# Refining a nanobody against a CBS domain-containing protein

The starting design was a 113-residue nanobody resting against the strands and loops of a CBS domain-containing protein from the TACK group of archaea. All structures and outcomes here were computed, and none was confirmed by experiment.

Target sequence: MKVEDYMTTEVVIVDEEKSVADIAVIMGRERIGSVIVASGGKPKGIFTERDLLTTFLKEGKSLAVAVKEYASTPLIVAPAGISIYEAAYIMADKHIRRLPLVEEEELVGIITARDLVEAYAK

Starting nanobody: EVQLVESGGGVVQPGGSLRLSCVASRIIHTILRWAWYRQTPGNQRDWLATIRYSGSTEYADSVKGRFTVSRDNAKNTVYLQMNSLRPEDTALYYCRDERNGYWGQGTLVTVSS

Modelled complex:
Amino acid sequence: MKVEDYMTTEVVIVDEEKSVADIAVIMGRERIGSVIVASGGKPKGIFTERDLLTTFLKEGKSLAVAVKEYASTPLIVAPAGISIYEAAYIMADKHIRRLPLVEEEELVGIITARDLVEAYAK
Amino acid sequence: EVQLVESGGGVVQPGGSLRLSCVASRIIHTILRWAWYRQTPGNQRDWLATIRYSGSTEYADSVKGRFTVSRDNAKNTVYLQMNSLRPEDTALYYCRDERNGYWGQGTLVTVSS
């Protein structure tokens, strides 16, 4: 089973200067749990709902800051041709729940720990 | 619910230029890879150009050097600049979200004297 058969291809990329406040609106309105953060047209990091809750809402910090200050970097990626078992290994080894996927260094989708669970349950 | 809307088609003389636009409205995701296609009656849609999120481009040999694809990520828009137009460029032109398979409805370009 290949990750490309289970991954999400409807990915949201935001510029690194976009505010956390604007990203929170996007996440809530579009019901998405993460955005990819790009610098100069290149994916560089990721920002998640967990990051929003643990860093800003729990700690009472301002949401008016640029996402680049808080996004997880460097972005950990894997080739879209890997198996779901290889993806699970990478996620466990890197302690991540979301794994962006690339073809020839171009972002093509994201697979999540939930996607892996759903794939195994079939 | 995804809507891609092309515009900028029209009638132009041979040797002329047109600029097509395509806007992704009511779309929630980033278009990672935009493409332009064209179609004449009775034929399959022919690929013309691709532009990636990075700005990297590829072109079909039939349009290389005459057509230029570009994108504005802030406006969720892709463009096709068409120069040195020929009667054989007459077609219905479509934009596409290559990764998700969504198509626009097309804009007509007619090149005639």

Numbering is sequential along each chain, without an antibody scheme. In the nanobody's CDR1 loop, Thr30 hydrogen-bonded to the backbone of target Val11 and Ile13, while Leu32 nestled against target Ile13, Leu107 and Val108. Binder Ile28 lay against target Glu30, and binder His29 against target Glu10.

In CDR2, Arg52 met target Glu106, and Tyr53 covered target Ile13 and Gly41. In CDR3, Arg99 formed a salt bridge with target Glu103, while Asn100 and Tyr102 hydrogen-bonded to target Thr9 and Glu10, respectively. Each step mutated the template, meaning the best nanobody so far, and was compared with it.

## CDR1 and CDR3 around the target's early residues

Step 1 combined p.His29Tyr with p.Asn100Thr, and predicted binding was reduced. Binder His29 had touched target Glu10, and binder Asn100 had bonded to target Thr9. The variant could not be placed reliably, so its contacts were unknown, but threonine may have been too short to keep that bond.

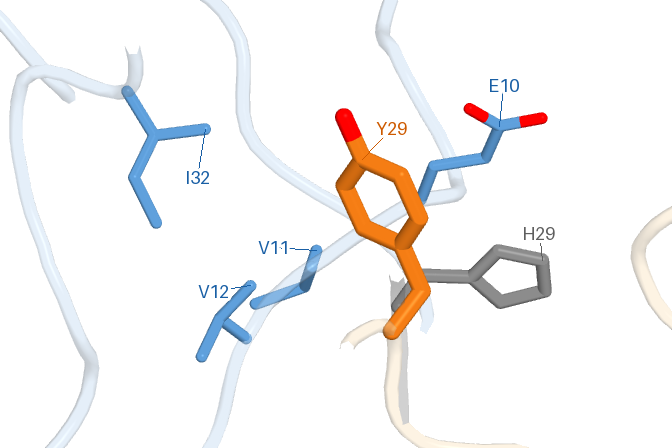
The p.His29Tyr site near target Glu10 and Val11, with the old side chain gray, the new one orange and target residues blue. Each close-up shows one of several predicted models, with close polar atoms joined by dashes; the text counts only contacts that most of the models share.

In step 2, p.Leu32Glu and p.Tyr102Ser made predicted affinity fall sharply. No dependable pose emerged. A carboxylate probably suited the hydrophobic patch under binder Leu32 poorly, and serine lacked tyrosine's reach toward target Glu10.

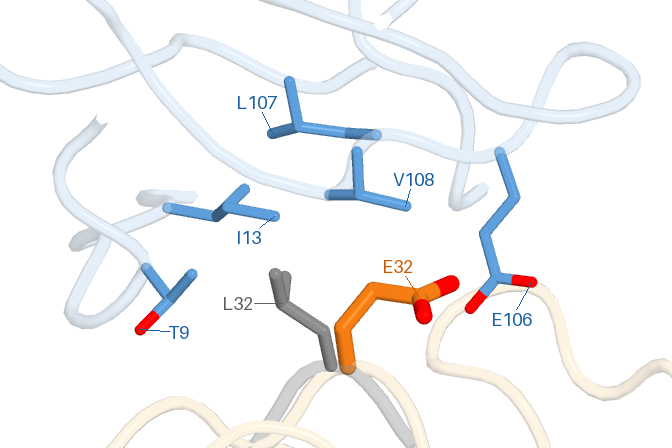
The p.Leu32Glu variant laid onto the earlier pose, near target Ile13, Leu107 and Val108.

Step 3 paired p.Thr30Lys with p.Tyr102Met, greatly reducing predicted binding. The new arrangement was uncertain. Both mutations removed hydroxyl groups, plausibly costing hydrogen bonds to the target backbone and to target Glu10.

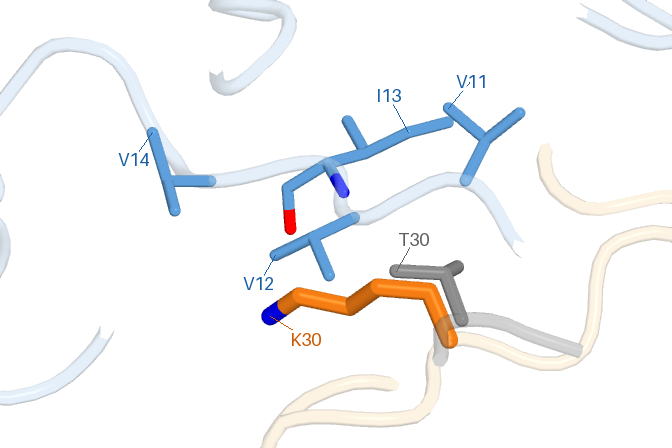
The p.Thr30Lys variant laid onto the earlier pose, beside target Val11 and Ile13.

With p.Ile28Tyr and p.Tyr102Leu in step 4, predicted affinity fell. Leucine could not reproduce tyrosine's hydrogen bond to target Glu10, and a bulky ring replaced the isoleucine beside target Glu30. Without a trustworthy pose, either remained a possible cause. The starting design stayed the template.

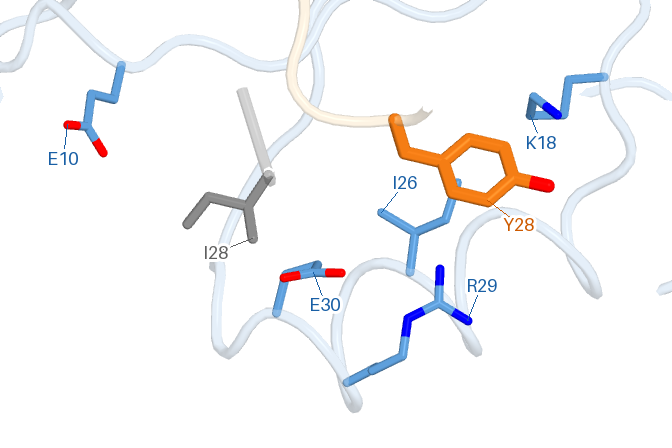
The p.Ile28Tyr variant laid onto the earlier pose, near target Ile26 and Glu30.

## CDR2 and the flanking loops

Step 5 introduced p.Arg52Val and p.Tyr53Phe, and predicted binding was improved. Binder Val52 still touched target Glu106. Binder Phe53 kept the contacts with target Ile13 and Gly41 and added target Ala38, while binder Ser54 gained a backbone hydrogen bond to target Glu106. Losing the hydroxyl may have let the ring settle onto this nonpolar surface, although neither mutation was tested alone. This variant became the template.

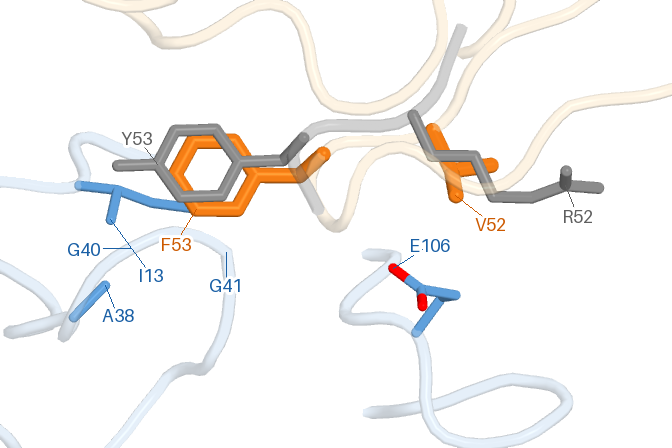
The p.Tyr53Phe and p.Arg52Val sites with target Ile13, Ala38, Gly41 and Glu106.

Step 6 tried p.Ile28Lys with p.Asn100Thr, and predicted affinity fell steeply. Lysine might have seemed a natural partner for target Glu30, but no reliable pose supported that pairing. As in step 1, replacing binder Asn100 put its hydrogen bonding with target Thr9 at risk.

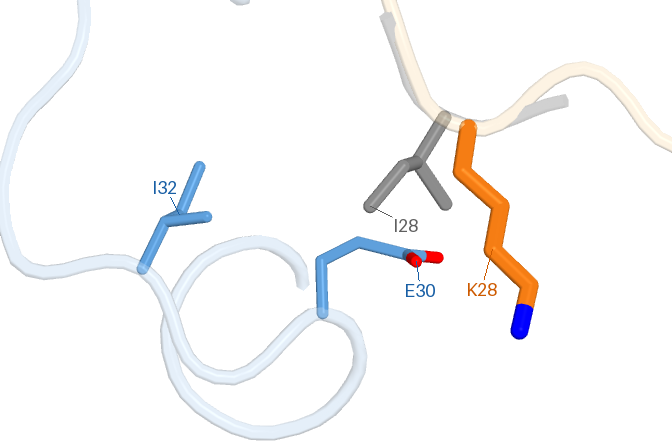
The p.Ile28Lys site beside target Glu30 and Ile32.

After p.Ser54Asp and p.Ser56Asp in step 7, predicted binding was greatly reduced. Binder Ser54 had bonded to target Glu106, which binder Ser56 had grazed. The new contacts were unresolved, but repulsion between the added carboxylates and that glutamate was a reasonable inference.

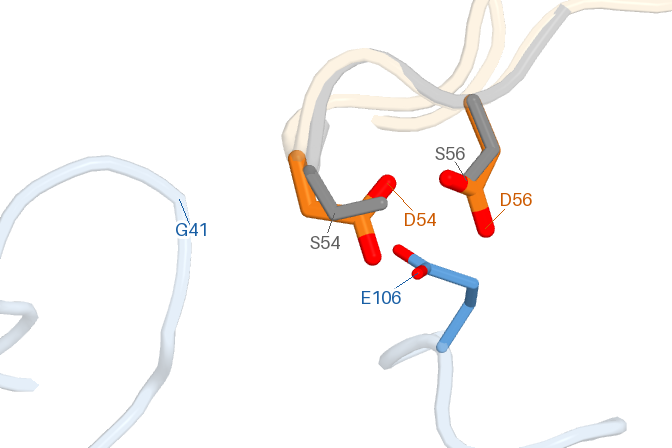
The p.Ser54Asp and p.Ser56Asp variant laid onto the earlier pose, near target Gly41 and Glu106.

Step 8, p.His29Met with p.Arg99Lys, brought a large fall in predicted affinity. Binder Arg99 had met target Glu103 and Val108, and lysine preserved its charge, while methionine removed the ring beside target Glu10. The complex was too uncertain to show which mattered.

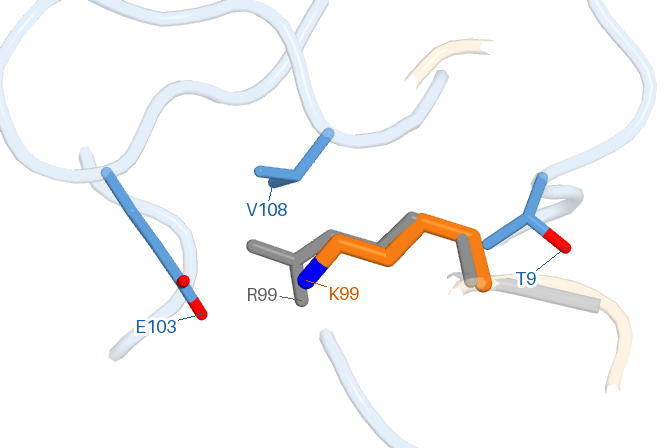
The p.Arg99Lys site with target Thr9, Glu103 and Val108.

Step 9 joined p.His29Phe to the reversion p.Phe53Tyr, and predicted binding was strongly reduced. No clear placement was found. The hydroxyl returned to the ring that had touched target Ala38, but the starting design had accommodated it, so losing binder His29 beside target Glu10 may also have contributed.

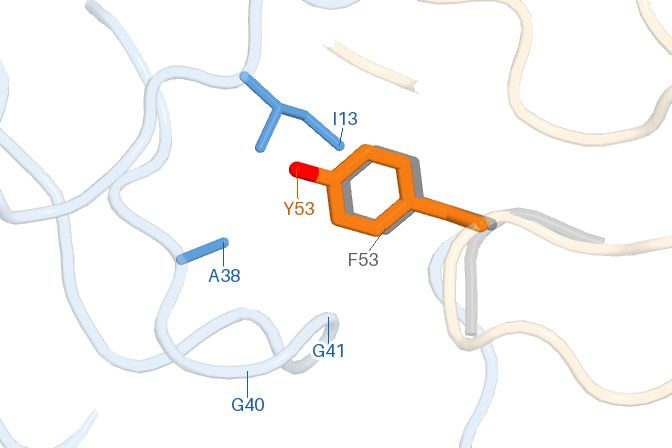
The p.Phe53Tyr site with target Ile13, Ala38 and Gly41.

## The rim of the interface

Step 10 tested p.Ile28Pro alone, and predicted affinity fell sharply. Where isoleucine had rested on target Glu30, proline only brushed target Val12 and Glu30. Binder Arg99 gained contact with target Thr9, but CDR2 lost its contact with target Ala38 and its backbone bond to target Glu106. Proline's constrained backbone may have shifted how the whole nanobody sat.

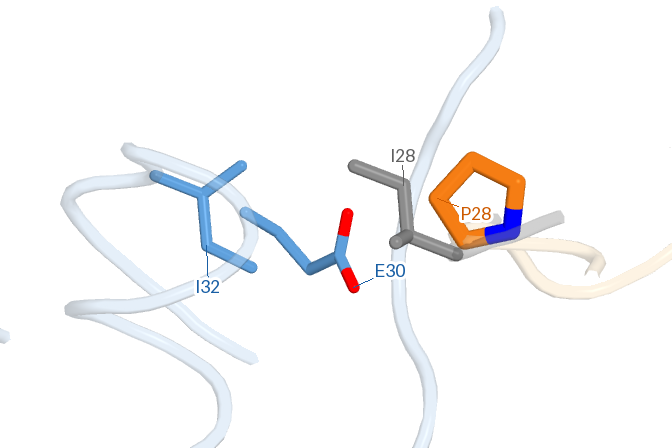
The p.Ile28Pro site beside target Glu30 and Ile32.

Step 11 tested p.Ser56Lys alone, and predicted affinity rose. A glancing contact with target Glu106 gave way to an equally faint one with target Glu104. These contacts explained little, though a positive charge near the acidic residues may have helped, consistent with the opposite result for the aspartates in step 7. Lys56 joined Val52 and Phe53 in the template.

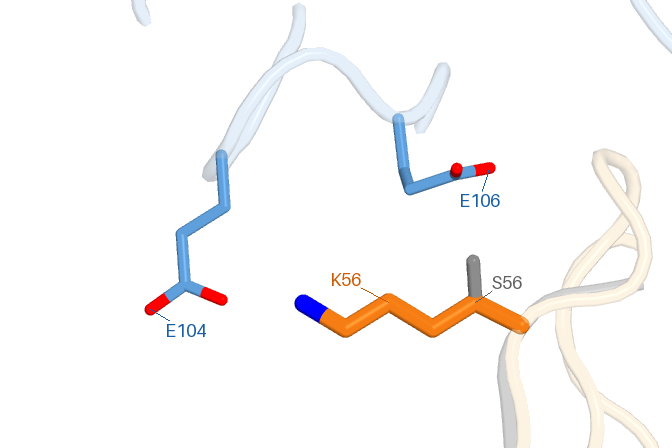
The p.Ser56Lys site near target Glu104 and Glu106.

## The patch around target Ile13

In step 12, p.Thr30Lys and p.Phe53Gly greatly reduced predicted binding. Both original side chains had pressed against target Ile13. The variant had no credible pose, but glycine removed the aromatic ring entirely, and lysine was unlikely to mimic threonine's close fit against the target backbone.

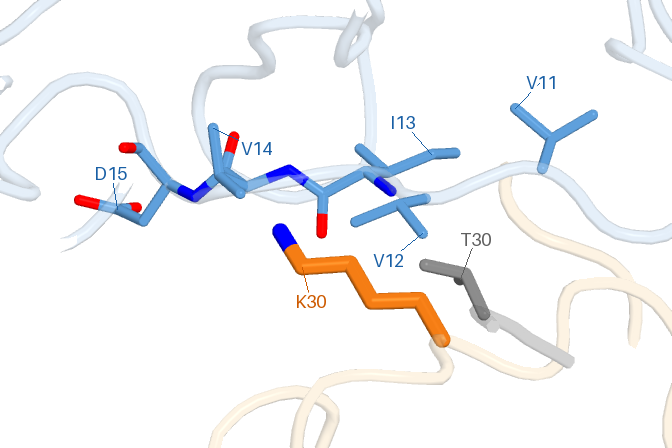
The p.Thr30Lys variant laid onto the earlier pose, along target Val11 to Asp15.

Step 13 combined p.Ile28Thr and p.Leu32Lys, and predicted affinity fell steeply. Its geometry remained unsettled. Binder Leu32 had now been exchanged for either charge with similar results, suggesting that target Ile13, Leu107 and Val108 preferred a hydrocarbon partner, although a second mutation was present each time.

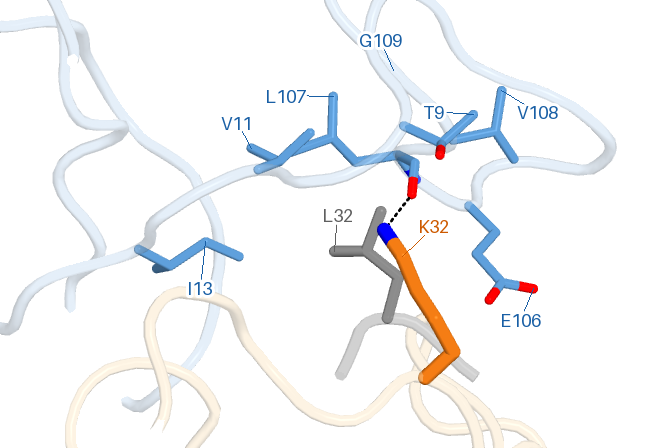
The p.Leu32Lys site with target Ile13, Leu107 and Val108.

With p.Thr30Pro and p.Phe53Ile in step 14, predicted binding was again strongly reduced. New contacts could not be assigned. Proline lacked both a hydroxyl and a backbone NH, so it probably disrupted the bonds to target Val11 and Ile13, while isoleucine offered no flat face to target Gly41.

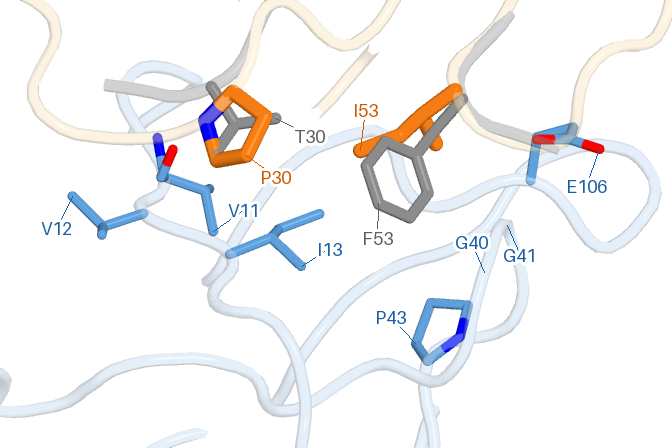
The p.Phe53Ile and p.Thr30Pro variant laid onto the earlier pose, near target Val11, Ile13 and Gly41.

## Around target Glu103 and Glu106

Step 15 paired the reversion p.Val52Arg with p.Arg99Pro, and predicted affinity rose. Binder Arg52 touched target Glu106, as valine had. Binder Pro99 kept contact with target Thr9 but gave up target Val108 and the salt bridge to target Glu103, and binder Ser54 lost its backbone bond to target Glu106. The contacts therefore did not explain the gain. Proline may have steadied CDR3, or arginine may have complemented the acidic surface. Both mutations entered the template.

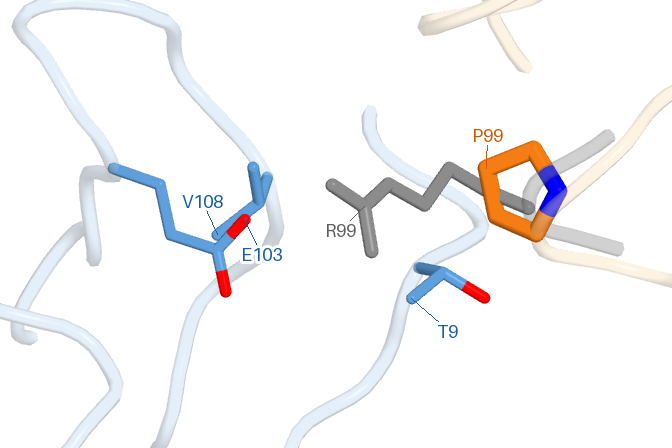
The p.Arg99Pro site with target Thr9, Glu103 and Val108.

Step 16, p.Ser54Tyr with p.Pro99Gln, greatly reduced predicted binding. No convincing pose was obtained. Tyrosine may have been too large to replace serine's hydrogen bond to target Glu106, and glutamine removed proline's constraint beside target Thr9.

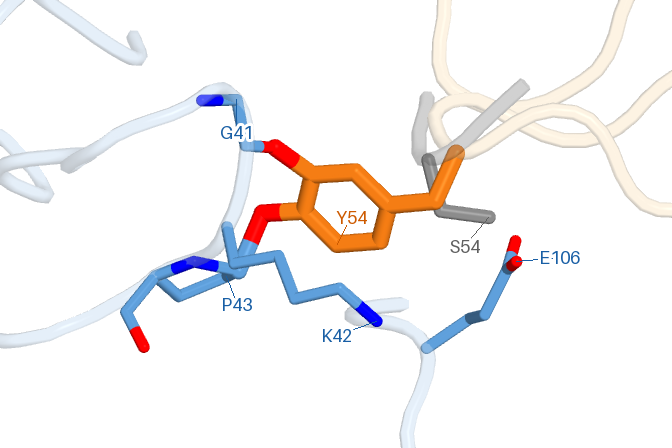
The p.Ser54Tyr site near target Gly41, Lys42 and Glu106.

Step 17 introduced p.Phe53Trp and p.Ser54Pro, and predicted affinity fell sharply. Tryptophan kept phenylalanine's partners and also reached target Lys42 and Pro43. Binder Pro54 leaned on target Gly41 but lost the hydrogen bond to target Glu106. The wider contact apparently did not offset that loss, or the larger ring itself fitted poorly.

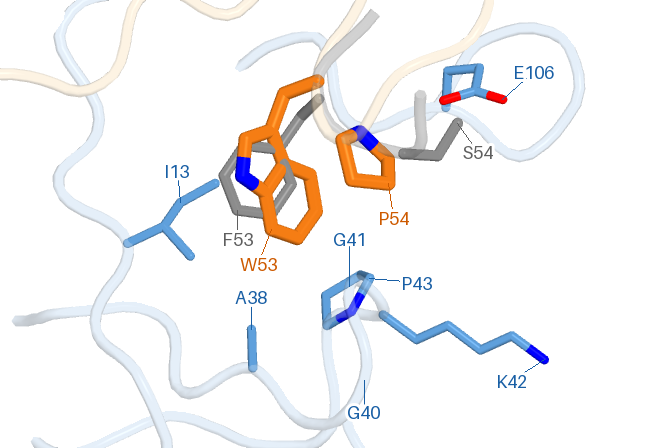
The p.Phe53Trp and p.Ser54Pro sites with target Gly41, Lys42, Pro43 and Glu106.

## The target helix

In step 18, p.Ile28Tyr alone reduced predicted binding. Tyrosine kept contact with target Glu30 and added target Ile26. Binder Arg26 gained a salt bridge to target Glu30, and binder Thr30 and Leu32 gained packing against target Val11, but binder Phe53 lost target Ala38. That contact had also vanished in step 10, suggesting that mutations at this edge could unseat CDR2.

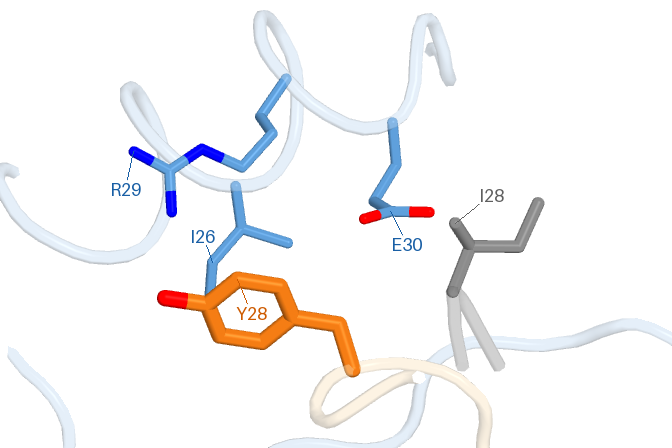
The p.Ile28Tyr site near target Ile26, Arg29 and Glu30, with the old binder laid onto the new pose.

## The whole interface

The best design was the template from step 15, carrying p.Tyr53Phe, p.Ser56Lys and p.Arg99Pro, with position 52 back at arginine. Its predicted binding was greatly improved over the start, and its interface was modelled with moderate confidence.

Final nanobody: EVQLVESGGGVVQPGGSLRLSCVASRIIHTILRWAWYRQTPGNQRDWLATIRFSGKTEYADSVKGRFTVSRDNAKNTVYLQMNSLRPEDTALYYCRDEPNGYWGQGTLVTVSS

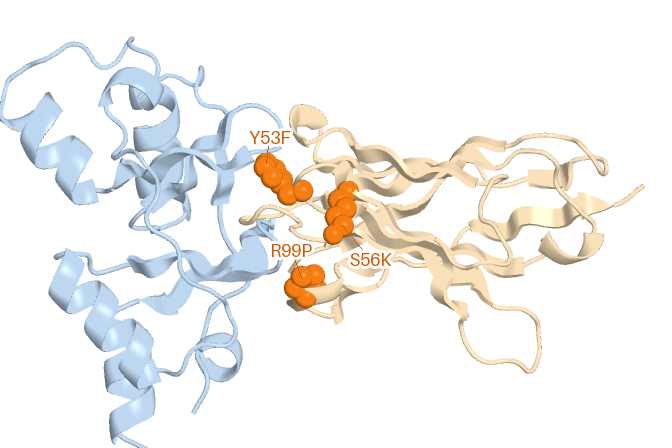
The final complex, with the target pale blue, the binder pale orange and side chains that differ from the start as orange spheres.

The predictions favored a binder anchored by Thr30 bonding to the target backbone, nonpolar Leu32 against target Leu107 and Val108, and Phe53 across target Ile13, Ala38 and Gly41. Near target Glu104 and Glu106, they favored a small hydrogen-bond donor at binder position 54 and a positive charge at 56. Arginine and valine both served at binder position 52, and proline at 99 was favored together with Arg52.

Binder Ile28 was best left alone, as apparently were His29, Asn100 and Tyr102, although these three, like the anchors, were mutated only in pairs. The predictions argued against charges at binder positions 30 and 32, acids at 54 and 56, and extra bulk that added contacts while disturbing existing ones.